Scientist: The target is a GNAT family N-acetyltransferase from Aeromicrobium, with this sequence: MKVIRAQLAEVSEAAPLFAAYREFYGEPYDLEASASFLARRLARDESIVLIVRDGDRAVGFSQIYPAFSSTRLAPIWILNDLYVLEDARGAGAVDALLHTAATLAVDAGAVSIELATAHANLRAQAVYDRSGYQADEVFRHYEKQLP

The starting design is a 71-residue minibinder: MIELLKKIKAQLPALDRDTAIDIIALMLLVIEAYEKYAKSKGKDREKNRANLQKRIDQLIKKAEKNGIKTN

Colleague: All structures and outcomes here are computed predictions, with nothing measured.

Scientist: The first trial is R17E/Q58N, on the binder's second and third helices. What happens?

Colleague: Predicted binding is about unchanged. Binder Arg17 hydrogen-bonds to the backbone of target Ala43 but sits near the like-charged target Arg44. Glu17 trades that bond for a salt bridge with Arg44. Binder Gln58 only grazes target Glu32, whereas Asn58 hydrogen-bonds to it. Elsewhere, binder Arg55 gains a salt bridge with that glutamate, while binder Asp22 loses its hydrogen bond to target Ser36. The start remains the working design.

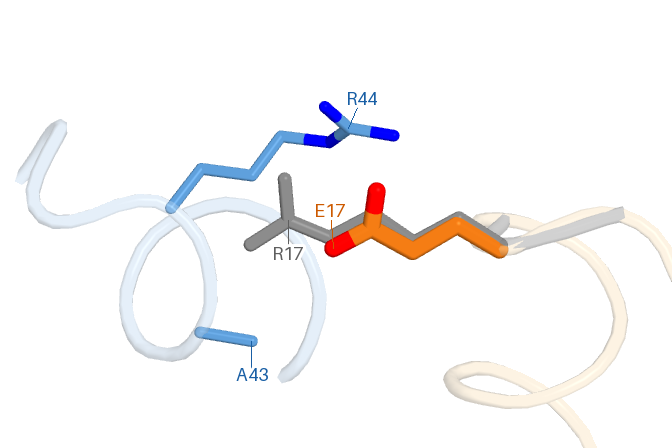
R17E beside target Ala43 and Arg44, with the old side chain gray, the new one orange and target residues blue. Only one of the repeated predictions is pictured each time, with dashes for its possible hydrogen bonds; only those that persist from model to model count as bonds in the text.

Scientist: What about R17E alone?

Colleague: Predicted binding is weaker, so it is dropped. The model cannot place this binder reliably, leaving no new contacts to interpret. The comparison suggests that Q58N compensates for R17E in the previous trial.

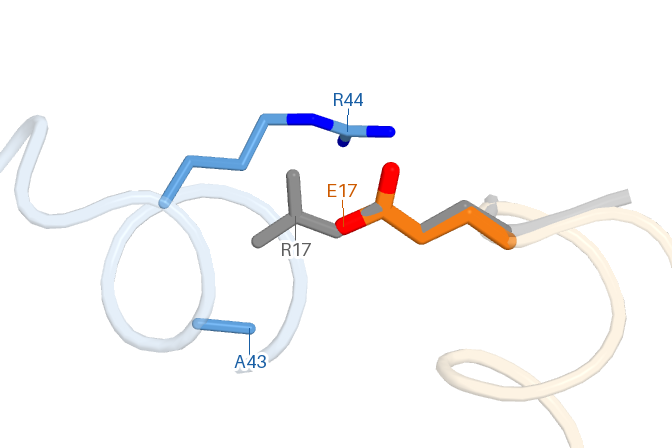
R17E with target Ala43 and Arg44.

Scientist: And K9A, on the first helix?

Colleague: Predicted binding stays about level. Neither lysine nor alanine keeps a steady contact with the target there, which may be why removing the charge matters little. The working design keeps Lys9.

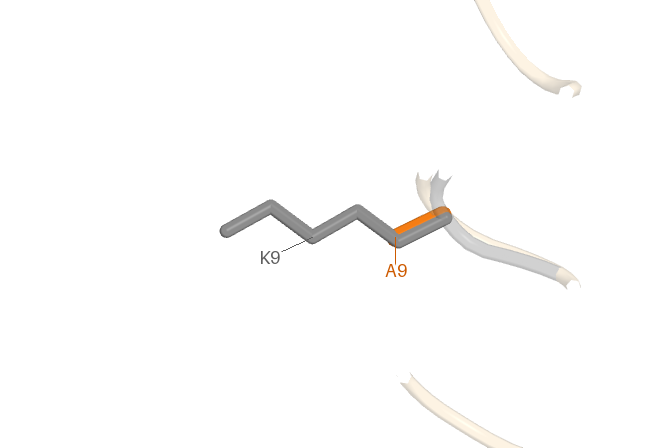
K9A, with no target residue near enough to draw.

Scientist: How does D18H/K62R fare?

Colleague: It is far less likely to bind, by the model, and has no dependable bound arrangement. In the working design, Asp18 on the second helix forms salt bridges with target Arg40 and Arg44, while Lys62 on the third has no steady partner. A mostly neutral histidine would forfeit that charge pairing. That is the likelier cause, though the changes aren't separated. Neither is kept.

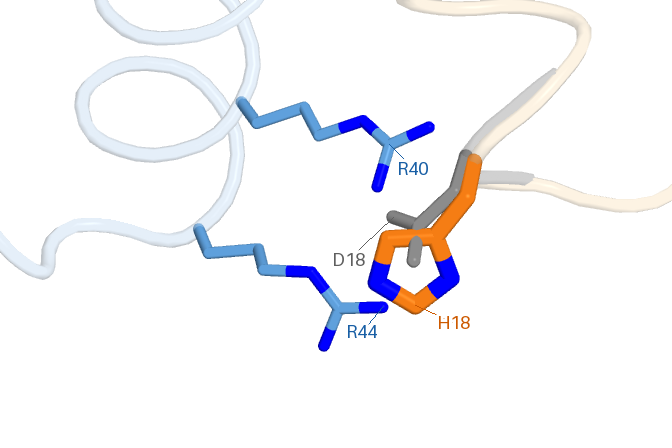
D18H laid onto the earlier design's pose, with target Arg40 and Arg44.

Scientist: What does E32A do on the binder's second helix?

Colleague: Predicted binding is greatly improved, and this becomes the working design. The binder's Glu32 rests against target Ser12, whereas Ala32 hardly reaches it. No new contact explains the gain. Possibly the glutamate pays a cost for shedding water at the interface without a positive partner, and the small, helix-friendly alanine avoids it.

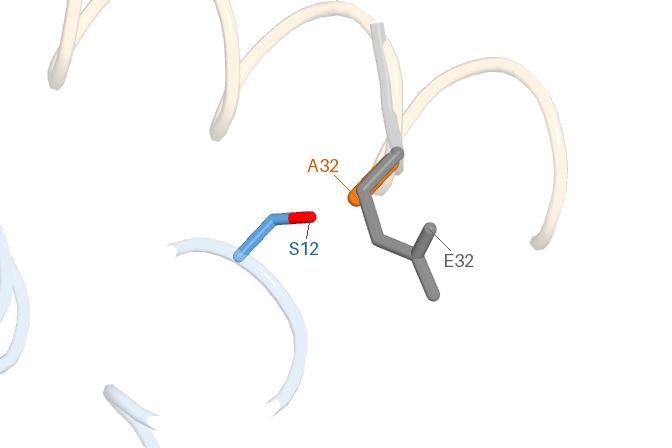
E32A next to target Ser12.

Scientist: From there, what about D18Y/Q58Y?

Colleague: The pair reduces predicted binding and is set aside. Binder Tyr18 lies against target Arg40 and Arg44 and hydrogen-bonds to the latter, but the aspartate's salt bridges are gone. Binder Tyr58 meets target Glu32 more fully than the glutamine does. The added aromatic packing seems a poor substitute for the lost charge.

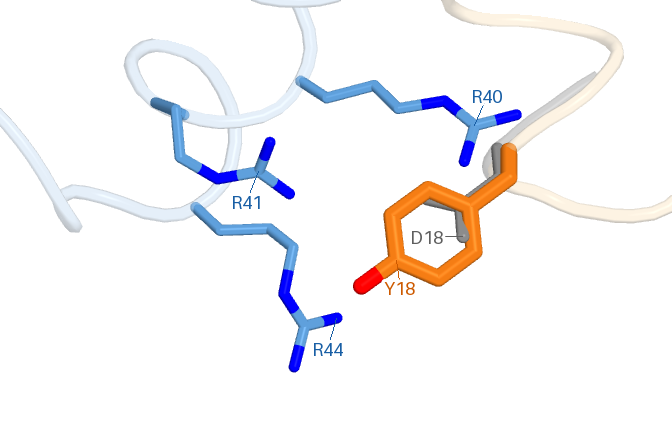
D18Y among target Arg40, Arg41 and Arg44.

Scientist: And R17E/I21L, both on the second helix?

Colleague: Predicted binding is stronger, and both changes join the working design. Binder Glu17 again exchanges the backbone hydrogen bond to target Ala43 for a salt bridge with target Arg44. Binder Ile21 touches target Ala39, Arg40 and Ala43, and Leu21 keeps only Arg40 and Ala43. Leucine branches farther from the backbone and generally suits a helix better, so it may help this segment settle. Since R17E alone does poorly in the starting design, its value appears to depend on context, and neither change can take sole credit.

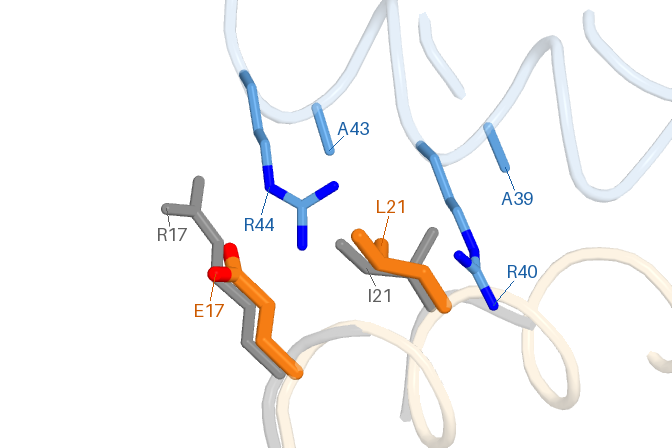
I21L and R17E with target Ala39, Arg40, Ala43 and Arg44.

Scientist: What comes of I24E/K62N?

Colleague: Predicted binding is reduced, so neither carries forward. Binder Ile24, on the second helix, skims target Leu8, as does Glu24. Binder Lys62 lightly touches target Glu32 in this working design, and Asn62 loses that contact. Putting a charge near a leucine could hurt, as could removing a positive charge near a glutamate.

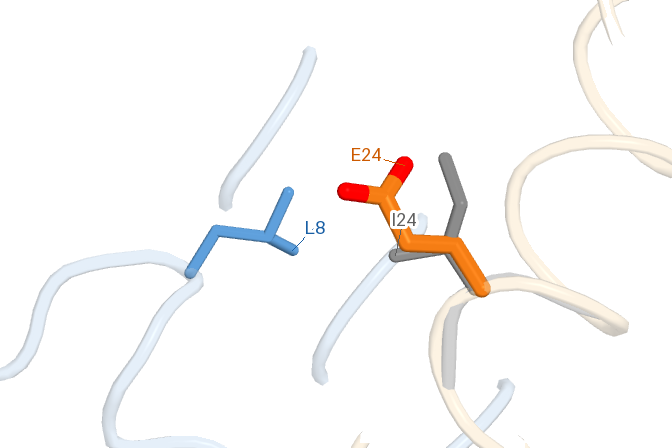
I24E beside target Leu8.

Scientist: How about A38E, farther along the second helix?

Colleague: The model finds it about as likely to bind. Binder position 38 makes no lasting target contact with either side chain, so the new charge presumably just faces water. Ala38 stays.

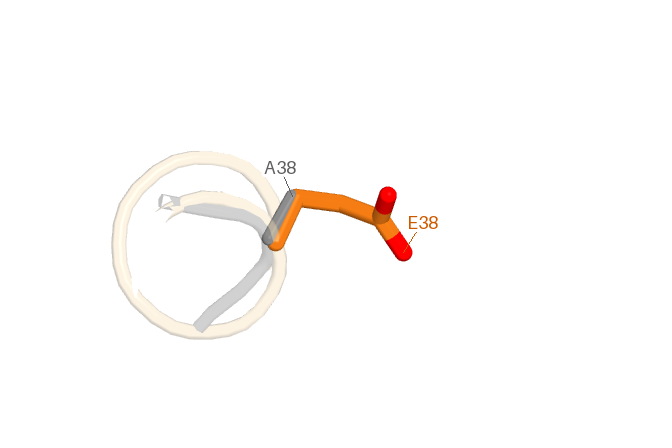
A38E, with no target residue within drawing range.

Scientist: And A38E/N51D?

Colleague: Predicted binding is again essentially unchanged. Binder position 38 still has no partner, and position 51, on the third helix, has no steady one as either asparagine or aspartate. The working design takes neither change.

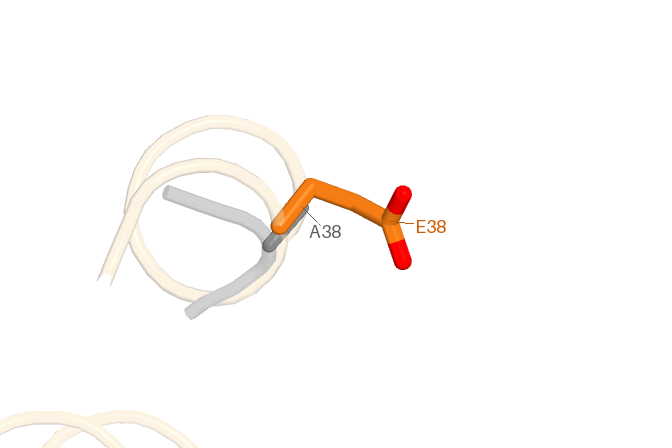
A38E from this pair, with no target residue close enough to show.

Scientist: What does D18E do?

Colleague: It weakens predicted binding despite preserving the charge. Binder Asp18 forms salt bridges with target Arg40 and Arg44, while Glu18 pairs with Arg40 and Arg41. The extra methylene apparently moves the carboxylate into a less useful position, suggesting that reach matters here as well as charge. Asp18 stays.

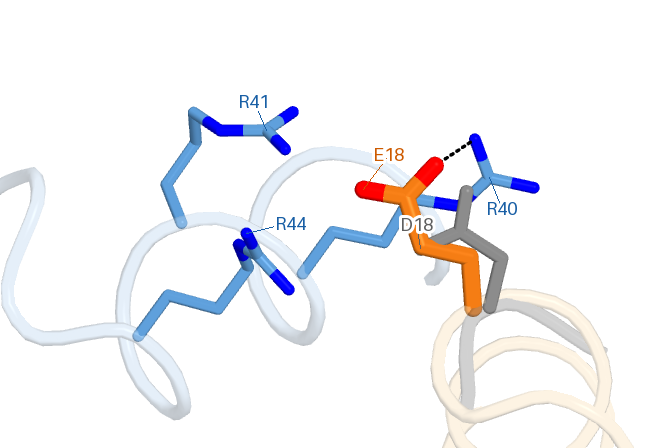
D18E with target Arg40, Arg41 and Arg44.

Scientist: What about D18Y/L26K?

Colleague: Predicted binding is much weaker, and the pair is discarded. Binder Tyr18 hydrogen-bonds to target Arg40 but cannot supply the aspartate's salt bridges. Binder Leu26, on the second helix, lies against target Glu32, and Lys26 replaces that packing with a salt bridge. The new charge pair doesn't rescue the design, and either change could contribute to the loss.

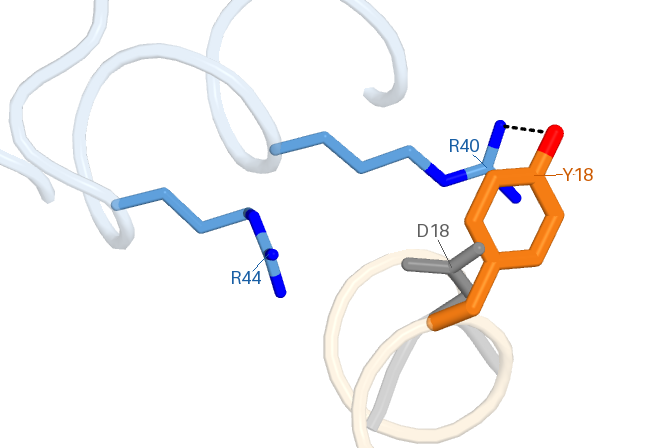
D18Y beside target Arg40 and Arg44.

Scientist: And L21I/L26F?

Colleague: That variant is less likely to bind, by the model. Restoring binder Ile21 recovers the contact with target Ala39, and binder Phe26 sits against target Glu32 as the leucine does. The contacts don't explain the decline, though side-chain shape at either position might. Both leucines remain.

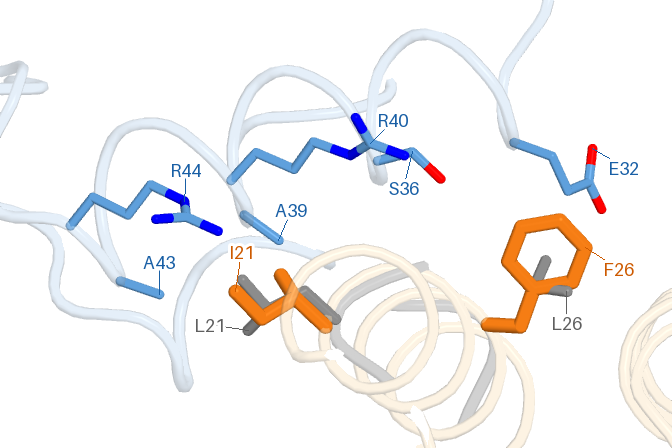
L21I and L26F with target Glu32, Ser36, Ala39, Arg40, Ala43 and Arg44.

Scientist: What happens with L26A by itself?

Colleague: Predicted binding is reduced. Binder Ala26 is too short to maintain the leucine's contact with target Glu32. This isolated change suggests that the packing is useful: a glutamate has a nonpolar stem that a leucine can cover. Leu26 is retained.

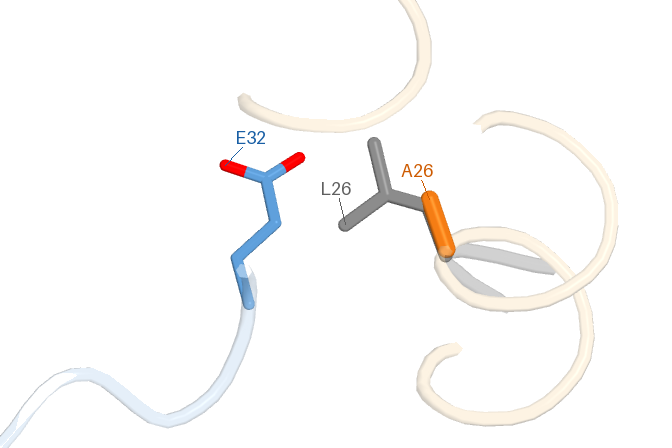
L26A near target Glu32.

Scientist: How does E17K/A25Y turn out?

Colleague: Predicted binding falls sharply, and the model finds no trustworthy placement. In the working design, Glu17 pairs with target Arg44, and Ala25, on the same helix, nestles against target Ala35. Lysine would remove the salt bridge, and tyrosine may be too large for that close approach. The starting design tolerates a positive residue at 17, so crowding is a reasonable suspect, though unproven. Both changes are dropped.

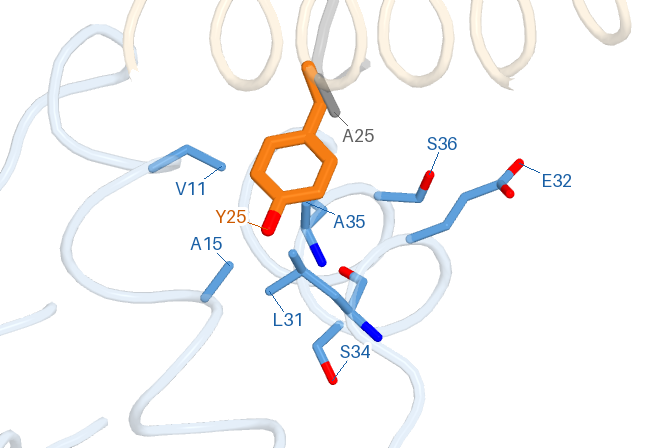
A25Y laid onto the earlier design's pose, with target residues including Val11, Leu31, Ala35 and Ser36.

Scientist: And L21K/L26A?

Colleague: The model rates it far less likely to bind, with an uncertain bound position, so it isn't kept. Binder Leu21 normally covers target Arg40 and Ala43, and Leu26 covers target Glu32. The loss exceeds that of L26A alone, which suggests that lysine adds its own penalty, plausibly by placing a positive charge beside the target's arginine.

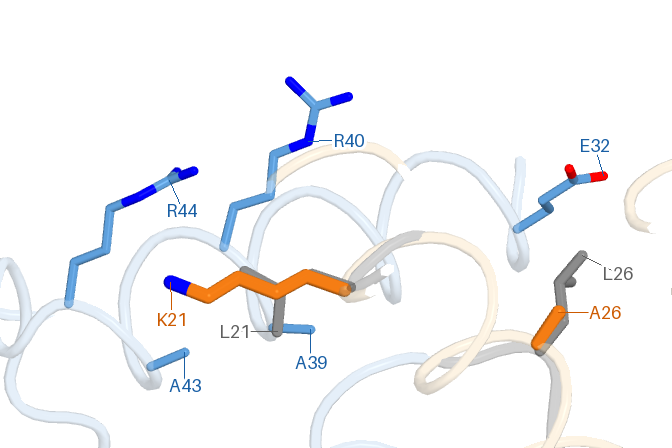
L21K and L26A laid onto the earlier design's pose, with target Glu32, Ala39, Arg40, Ala43 and Arg44.

Scientist: What about L26H/Q58L?

Colleague: Predicted binding is weaker, and the working design stands. Binder His26 still meets target Glu32, and binder Leu58 presses against it where the glutamine only brushes it. The contacts alone give no clear reason. Histidine's polar ring may be a poor replacement for leucine, but its effect isn't isolated.

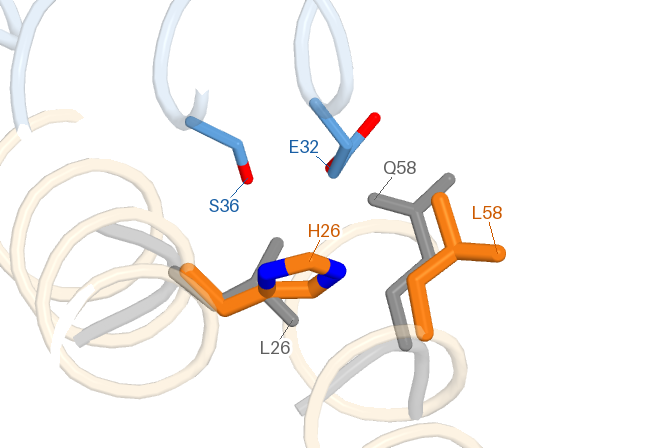
L26H and Q58L with target Glu32 and Ser36.

Scientist: What does L26N do?

Colleague: It greatly reduces predicted binding and is rejected. Binder Asn26 keeps contact with target Glu32 and even adds a hydrogen bond. That bond may not repay the cost of taking polar groups out of water, and asparagine is also a much poorer helix former than leucine. Either could explain why it fares worse than alanine.

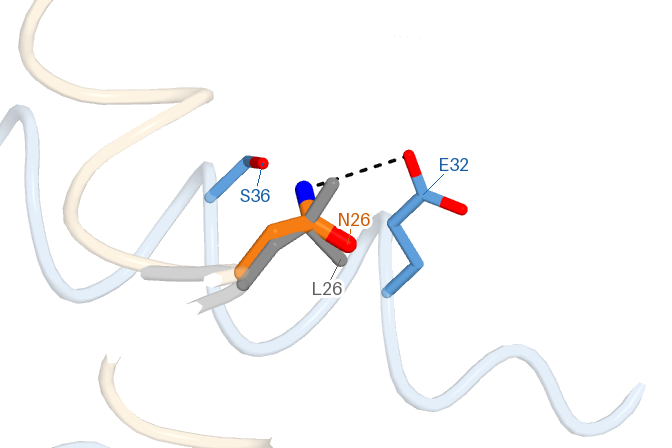
L26N beside target Glu32 and Ser36.

Scientist: And N51E/Q58N, both on the third helix?

Colleague: Predicted binding is improved, and both enter the working design. Binder Glu51 just reaches target Leu31, where Asn51 has no steady contact. Binder Asn58 turns the glutamine's glancing touch on target Glu32 into packing and a hydrogen bond. That glutamate also gains packing from binder Leu29 and a salt bridge from binder Arg55, but both appear in several losing variants too. Asn58 is a plausible contributor, consistent with the opening two trials, though this pair doesn't separate it from Glu51.

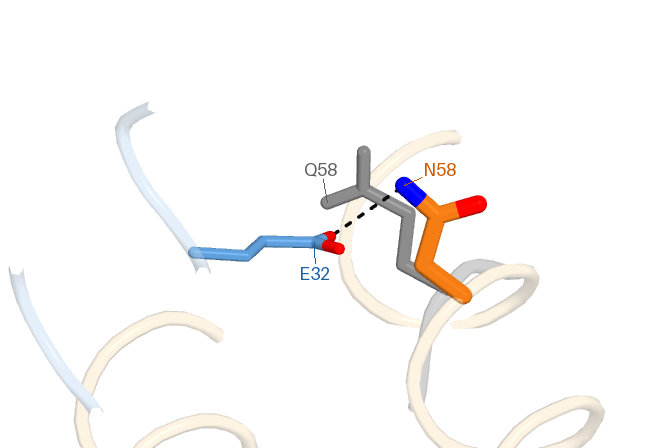
Q58N with target Glu32.

Scientist: Which design comes out best overall?

Colleague: The one carrying R17E/I21L/E32A/N51E/Q58N. Its predicted binding is much stronger than the start's, and the model is confident in its interface. Its sequence is: MIELLKKIKAQLPALDEDTALDIIALMLLVIAAYEKYAKSKGKDREKNRAELQKRIDNLIKKAEKNGIKTN

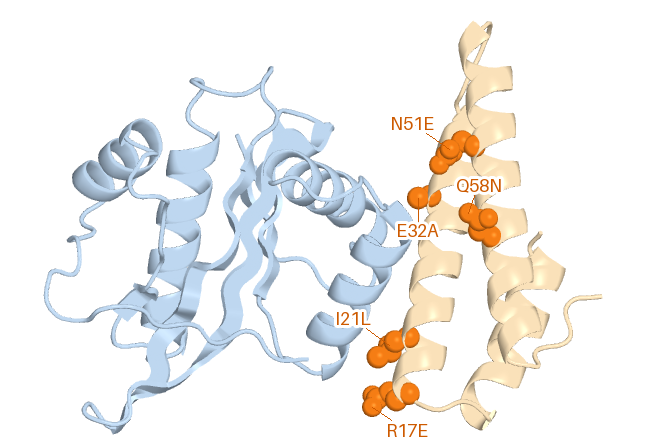
The whole final complex, with the target pale blue, the binder pale orange and side chains that differ from the start as orange spheres.

Scientist: So what does this target want from a binder?

Colleague: The predictions favor an interface carried by the binder's second helix, with acidic residues at one end facing the target's arginines. Binder Asp18 pairs with target Arg40 and Arg44, and every variant replacing it does worse, even with glutamate. Binder Asp22 also pairs with Arg40, and Glu17 with Arg44, although Glu17 is part of a gain only alongside Leu21.

Along that helix, the favored surface is nonpolar. Binder Leu21 covers target Arg40 and Ala43, small Ala25 fits against target Ala35, and Leu26 lies on target Glu32. Binder Leu28 meets target Leu8, and Leu29 spans target Ser12, Leu31, Glu32 and Ala35, though no trial varies these two leucines or Asp22. At binder position 32, alanine is strongly preferred to glutamate. From the third helix, Arg55 and Asn58 give target Glu32 a positive charge and a short hydrogen-bonding partner.

The predictions argue against shrinking binder Leu26 or making it polar and, less certainly because the changes come in pairs, against lysine at 21, an acid at 24 or bulk at 25. They favor keeping Asp18 and that nonpolar face over trading either for a new hydrogen bond or salt bridge.